Designing a nanobody against dynein light chain

This site on dynein light chain asks a binder to handle charge and nonpolar surface side by side. A loop carrying glutamate, arginine and lysine runs straight into a strand of valines, beside a helix with both polar and hydrophobic side chains. Covering such a surface displaces water, which is favorable over nonpolar groups but costly for any charge or backbone amide left without a partner.

The target sequence is: MSDAKVESPAAANAPANGTKPVERKVVVKSVDMSDEMRTDAIKIITDAFDANTIEKDIAANIKRECDRKFGATWHVIVGRNFGSYVTHETKHFLFLYVDQTAVMIFKSG

The starting binder is a nanobody of 125 residues: QVQLQESGGGTVQPGGSLKLSCSAAPESFSILIGMGWFRQAPGQEREFVAGINLVSGSTYYADSVKGRFTISRDNAMNAVYLQMNSVKAEDTAVYYCAATHYLRITVRPERYDYWGQGTQVTVSS

Predicted structure:
Amino acid sequence: MSDAKVESPAAANAPANGTKPVERKVVVKSVDMSDEMRTDAIKIITDAFDANTIEKDIAANIKRECDRKFGATWHVIVGRNFGSYVTHETKHFLFLYVDQTAVMIFKSG
Amino acid sequence: QVQLQESGGGTVQPGGSLKLSCSAAPESFSILIGMGWFRQAPGQEREFVAGINLVSGSTYYADSVKGRFTISRDNAMNAVYLQMNSVKAEDTAVYYCAATHYLRITVRPERYDYWGQGTQVTVSS
């Protein structure tokens, strides 16, 4: 995994090398998570969207990276319209939107 | 609503230094993706100065300030700073802190969701 890309503001609206950077809006809707973990989780989530297009693959990517970085066991839902009812470990829940796509992650079990 | 509070503005001599601060409440700071500084001199449009991606830590600078200004963050203080060194007369402006939910830092003011009230920086002999 490459480190964070440093882009000049003049080039912020220019395409990246070989692929156009996707401009993403991330809106946190609900969080029960330390600030450090949340920052790390958002990077995992946004990297997963950069690397994958199918929601199932995005979810799988996020789950695997969360298990690796934070310890098992994480559960991930990626989609647009869903209801949910889950039980999670305290301080291990994040619900946010990447543009119009909802992402819910939590640790349980 | 995220509310941004600037501080640190004032008068400084050419070649001098000044440090601006922008803070928010902890719960507001935790949902932001990026922050930056813009400036506006009388009769001019708001101009990007510097920005920082709060997720990746990457920093960005307008060419006119590169090498002289440094943007940094302090997550414990829920703040970002603009260290202004080697200031010039053309740096005189009202400086605005801005924040965004967009993942990529841009020079376009319309991509910023929240703005502070501004703090005056005046470079004079």

All structures and binding effects described here are computed estimates that only experiments could confirm. Numbering is sequential along each chain and follows no antibody scheme.

The starting model uses all three of the nanobody's binding loops. In CDR1, I31 and I33 rest on the target's valine strand. In CDR2, V55 meets the target's helix, and Y60 reaches its N-terminal segment. CDR3 runs along the target's charged loop and the start of the strand, forming backbone hydrogen bonds through H101 and L103 and salt bridges nearby.

1. The variant with R104->E, I105->V and R111->K, all in CDR3, has an estimated affinity close to that of the starting design. R104 forms a salt bridge with target E7 and lies against target P21, whereas glutamate only grazes target V22 and E23. The binder shifts, and V105 gains a backbone hydrogen bond with target A16, while K111 preserves the salt bridge to target E23. Gains and losses may cancel, or the bridge to E7 may be worth little. The starting design remains the best design so far.

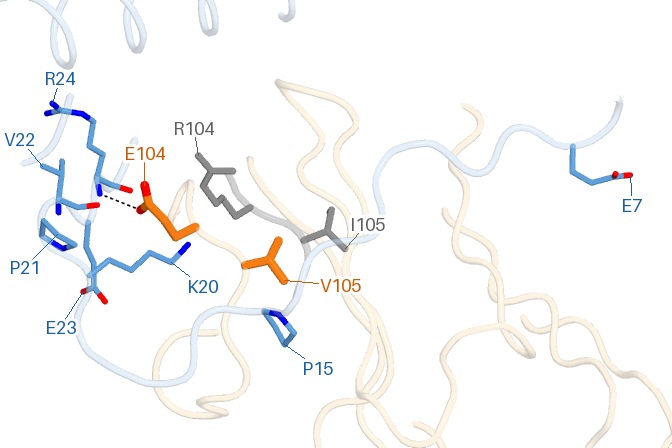
Binder edits R104->E and I105->V near target E7, P21, V22 and E23, with old side chains in gray, new ones in orange and target residues in blue. Only one of the repeated predictions is pictured each time, with dashes for its possible hydrogen bonds; the text goes by what most predictions agree on, which may be fewer bonds.

2. With S56->W in CDR2 and L103->F and T106->V in CDR3, the binder's hold on the target is predicted to be weaker. S56 and T106 have little or no contact beforehand, but L103 sits against target R24 and T46 and bonds to the backbone of R24. The variant cannot be placed reliably on the target, so its new contacts are unknown. The added aromatic bulk may fit poorly, though no edit can be singled out. None is kept.

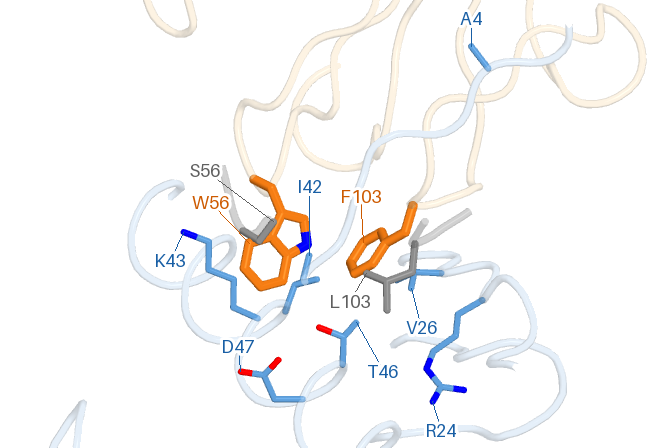
Binder edits L103->F and S56->W, shown with target A4, R24, V26, I42, K43 and T46.

3. Next come I31->W in CDR1, S58->D in CDR2 and D113->Q in CDR3, and the prediction is reduced binding. In the starting design, I31 lies on target V28, S58 brushes target K5 and V6, and D113 pairs with the charge of target K25. No dependable pose emerges for the variant. Tryptophan could crowd the strand, and neutral glutamine cannot form a salt bridge, but these possibilities are not separated here. The edits are dropped.

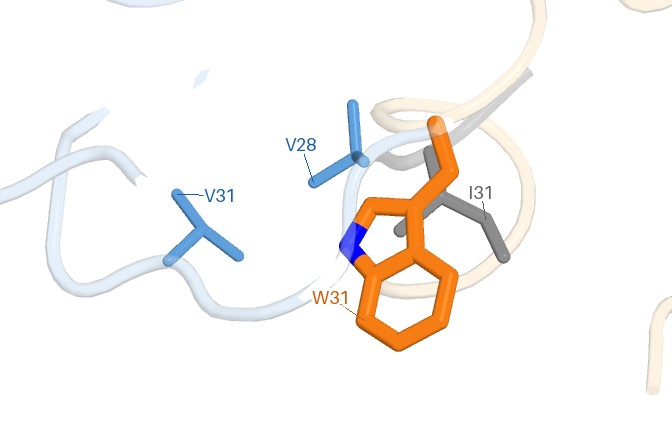
Binder edit I31->W beside target V28 and V31.

4. With L54->I and T59->S in CDR2 and R108->Y in CDR3, the variant is expected to rank below the best design so far. The original residues only skim the target: L54 at its T39, T59 at its V6 and E7, and R108 at its N13. The variant's placement is uncertain, and such light contacts do not explain the loss. The starting design stays.

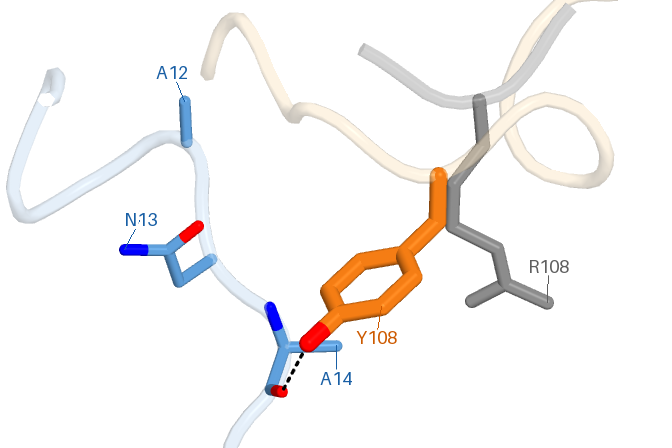
Binder edit R108->Y beside target A12, N13 and A14.

5. The combination of T59->I in CDR2 with H101->L and L103->Y in CDR3 is predicted to enhance affinity. The pose shifts, but the backbone hydrogen bonds from binder position 101 to target V26 and from 103 to target R24 persist. L101 still rests on target K25, while giving up histidine's contact with target V27 and its additional hydrogen bond to V26. Y103 lies against target T46 but no longer packs against R24, and I59 has no steady partner. Leucine may suit the hydrocarbon stem of the lysine, and tyrosine the partly polar helix surface, although neither is tested alone. All three edits are carried forward.

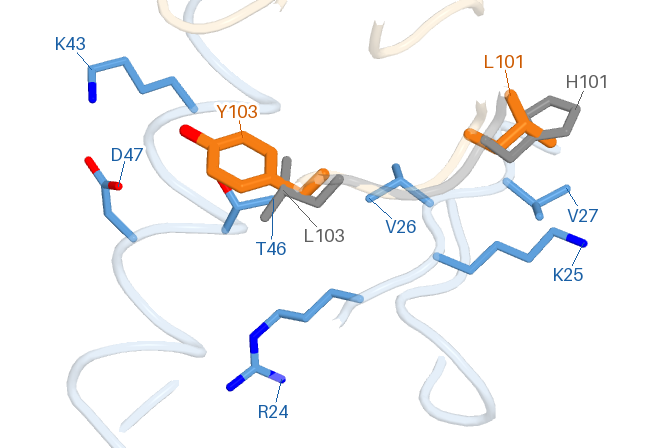
Binder edits H101->L and L103->Y, shown with target R24, K25, V26, V27 and T46.

6. The Y102->T variant's affinity is estimated to be far lower than that of the best design so far. Y102 sits between the backbone-bonded CDR3 residues and spreads its ring over target E23 and K25. Threonine is much shorter, and with it the binder finds no convincing pose. Because this edit stands alone, it suggests that broad coverage of the target's long, charged side chains matters here. Y102 is retained.

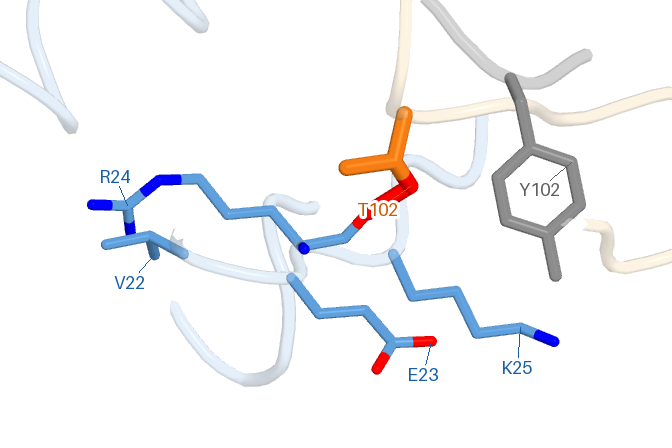
Binder edit Y102->T beside target V22, E23, R24 and K25.

7. In the D113->E variant, the binder's modelled hold on the target is stronger. This CDR3 residue forms a salt bridge with target K25 both before and after the edit, though the pose adjusts. Glutamate keeps the negative charge and adds a methylene group, which plausibly lets it meet the lysine with better geometry. E113 joins the best design so far.

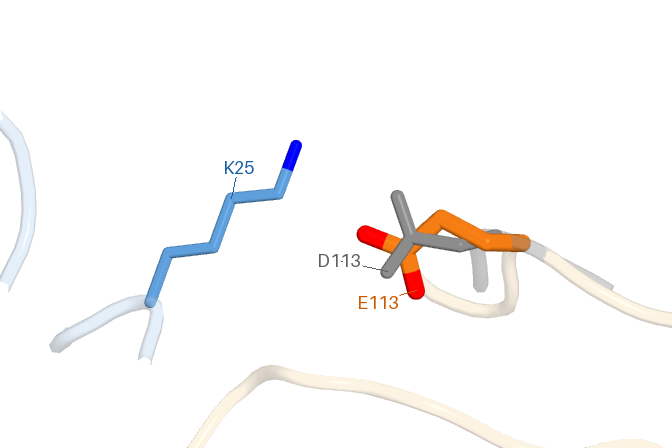
Binder edit D113->E beside target K25.

8. For V55->I in CDR2, the prediction is enhanced binding. Valine touches I42 and K43 on the target's helix. With a shift in pose, isoleucine keeps these contacts and also reaches target T39, about a helical turn away. Both side chains are nonpolar and branch at the beta carbon, so the extra carbon probably extends the packing without greatly changing its shape. I55 is carried forward.

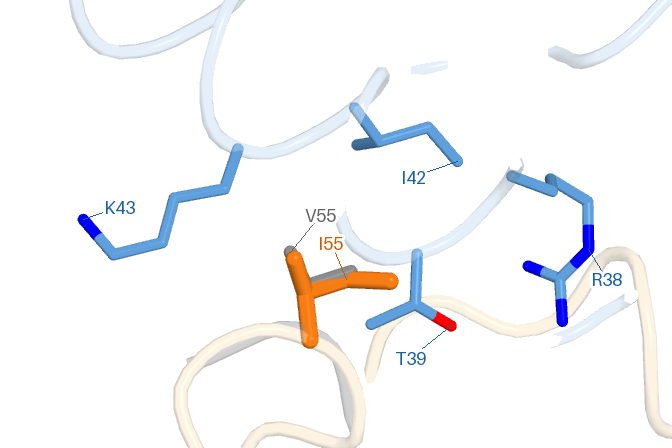
Binder edit V55->I beside target R38, T39, I42 and K43.

9. With I59->T, which restores the original CDR2 residue, the variant is expected to rank alongside the best design so far. Isoleucine makes only glancing contact with target A4 through E7, and threonine, in a shifted pose, with A4 and K5. This reversal suggests that the gain in variant 5 comes from one or both of its CDR3 edits. The best design so far keeps I59.

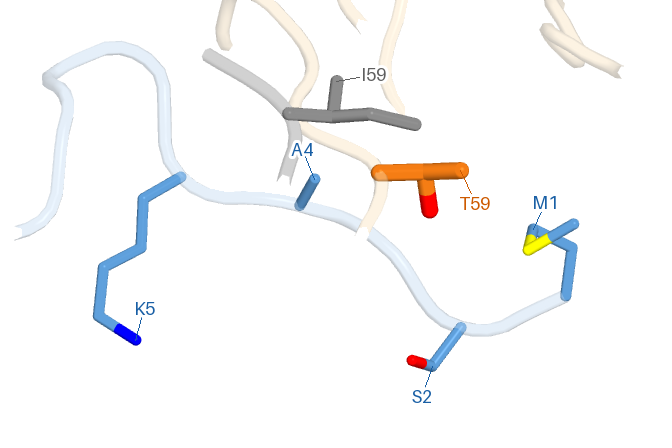
Binder edit I59->T near target M1, S2, A4 and K5.

10. Together, the CDR3 edits L101->M, Y103->W and E113->Q are predicted to reduce affinity sharply. Beforehand, L101 and E113 engage target K25 through packing and charge respectively, while Y103 meets target T46. The variant has no trustworthy pose for comparison. Removing the charge at binder position 113 accompanies a loss, as in variant 3, but again it is not isolated: flexible methionine or bulky tryptophan could also be responsible. All three edits are discarded.

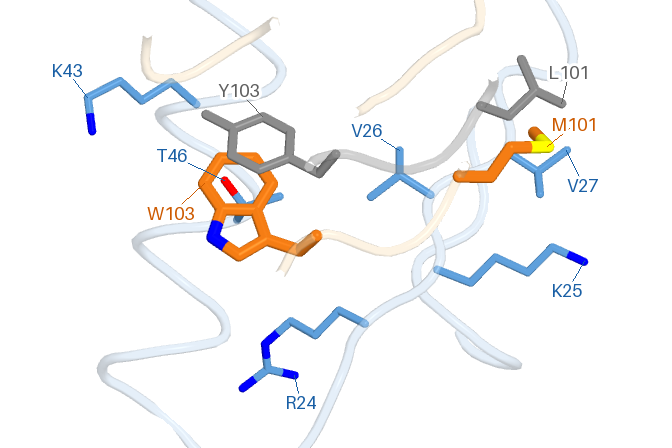
Binder edits Y103->W and L101->M, shown with target R24, K25, V26, V27, K43 and T46.

11. The I33->F variant's estimated affinity falls far below that of the best design so far. I33, in CDR1, rests against target V26, the same strand residue whose backbone pairs with CDR3. With phenylalanine, the complex cannot be modelled with confidence. Both residues are hydrophobic, so the likely difficulty is shape, with a wide, rigid ring failing to fit where isoleucine does. I33 stays.

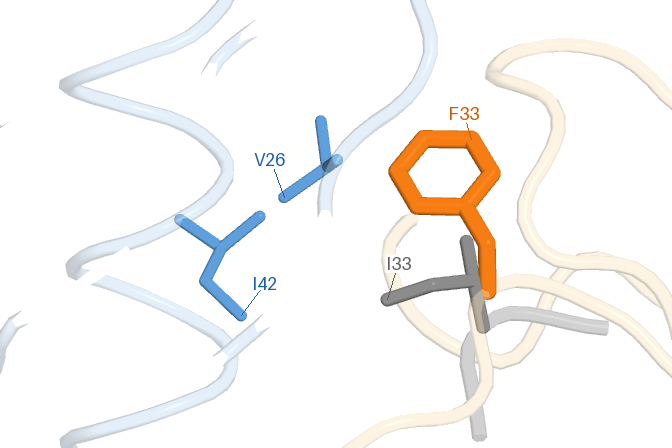
Binder edit I33->F beside target V26 and I42.

12. In the G57->M variant, the binder's computed hold on the target is essentially unchanged. This CDR2 glycine just brushes A4 near the target's N-terminus, and methionine does no more. A hydrophobic side chain presumably adds little when it finds no surface to bury against. The edit is not adopted.

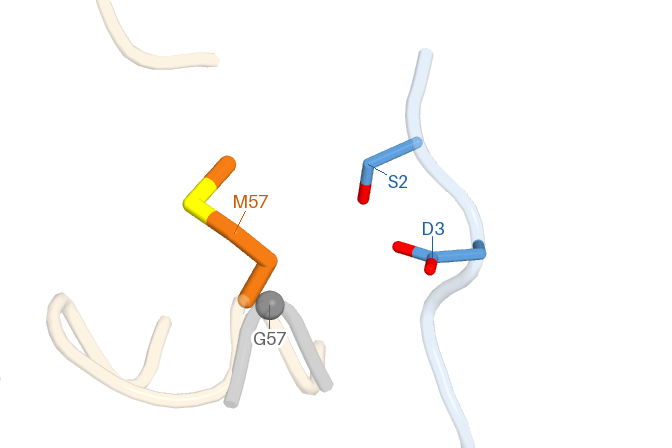
Binder edit G57->M near target S2 and D3.

13. At the same position, G57->D is predicted to make little difference to binding. The pose moves, and the faint contact with target A4 gives way to no lasting contact at all. Glycine, methionine and aspartate fare alike despite their different chemistry, which suggests that this position lies at the margin of the interface. G57 remains.

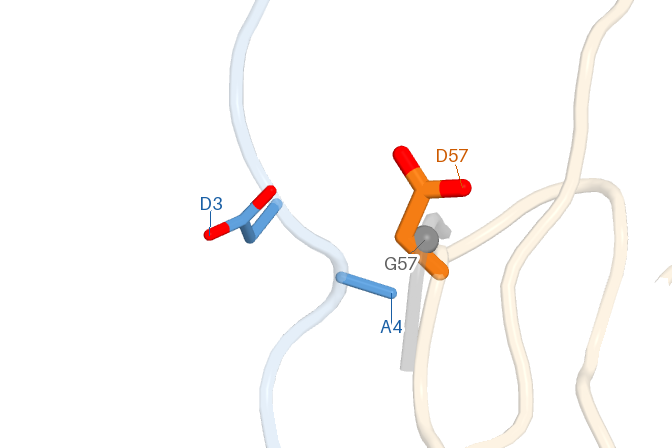
Binder edit G57->D near target D3 and A4.

14. With Y60->W in CDR2 and Y103->L and E113->Y in CDR3, the variant is expected to rank far below the best design so far. Before the edits, Y60 lies on target P9, Y103 on target T46, and E113 bridges to target K25. The new contacts cannot be established. Tyrosine lacks the charge for that bridge, leucine removes a ring beside the helix, and tryptophan enlarges the one beside the proline. Any of these could contribute, although leucine does fit position 103 in the starting model. None is carried forward.

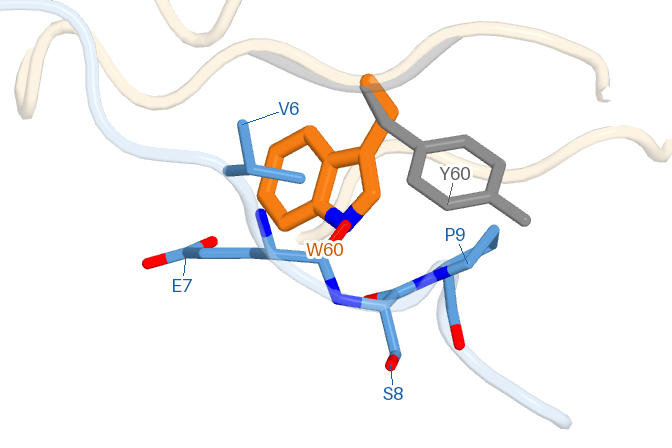
Binder edit Y60->W near target V6, E7, S8 and P9, with the variant laid onto the earlier design's pose.

15. S30->Q, in CDR1, is predicted to preserve affinity. Serine and glutamine each make a backbone hydrogen bond to R38 on the target's helix. An interaction made through the main chain can survive a change of side chain, which probably explains the result. The best design so far keeps S30.

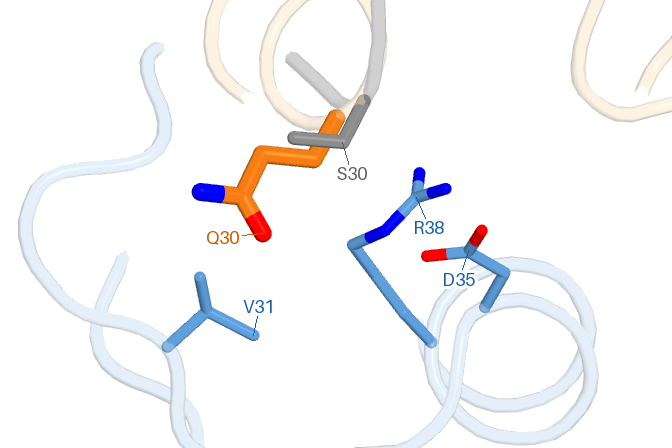
Binder edit S30->Q near target V31, D35 and R38.

16. The L101->I variant's affinity is estimated to be much lower than that of the best design so far. In CDR3, leucine lies against target K25 while its backbone bonds to target V26, and its isomer yields no reliable pose. Isoleucine branches right next to the backbone, where it may disturb that pairing. Histidine and leucine, which both support the bond, branch farther out. Methionine also lacks the early branch, but its effect is mixed with other edits in variant 10. L101 is retained.

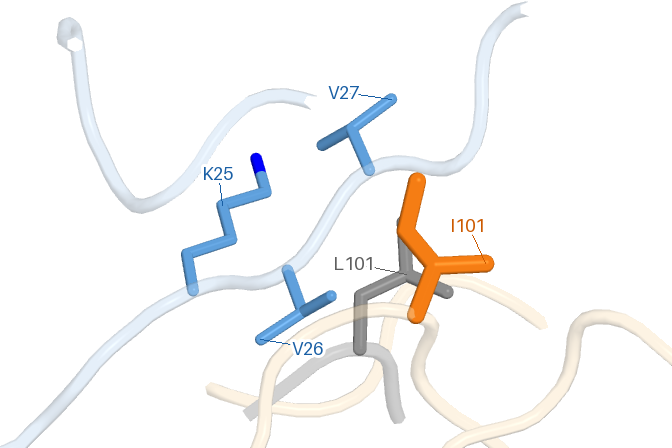
Binder edit L101->I near target K25, V26 and V27, with the variant laid onto the earlier design's pose.

The best design overall is variant 8, which differs from the start by V55->I, T59->I, H101->L, L103->Y and D113->E. It is predicted to bind far better than the starting design, and its interface is modelled with moderate confidence.

Its sequence is: QVQLQESGGGTVQPGGSLKLSCSAAPESFSILIGMGWFRQAPGQEREFVAGINLISGSIYYADSVKGRFTISRDNAMNAVYLQMNSVKAEDTAVYYCAATLYYRITVRPERYEYWGQGTQVTVSS

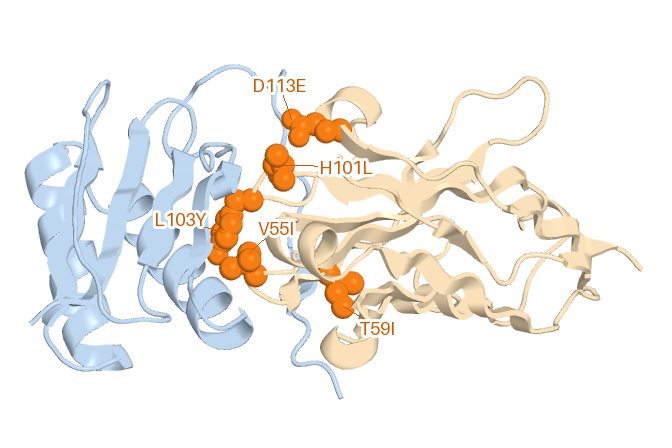
The whole final complex, with the target in pale blue, the binder in pale orange and the side chains that differ from the start as orange spheres.

The predictions favor a binder whose CDR3 pairs with the backbone of target R24 and V26 and covers the neighboring side chains. That means leucine at binder position 101 against target K25, tyrosine at 102 over target R24 and K25, and tyrosine at 103 against target T46, although the separate benefit of Y103 is unresolved. Complementary charges surround this stretch. Glutamate is preferred to aspartate at binder position 113, opposite target K25, while R104 and R111 meet target E7 and E23 and appear more replaceable.

Outside CDR3, the predictions favor medium-sized aliphatic side chains, with I31 and I33 on the target's valine strand and I55 on its helix. Binder positions 30, 57 and 59 tolerate the alternatives tried but offer no clear gain. The clearest things to avoid are phenylalanine at binder position 33, beta-branched isoleucine at 101 and a short side chain such as threonine at 102. Losing the negative charge at 113 also looks unfavorable, though that evidence comes only from combined edits.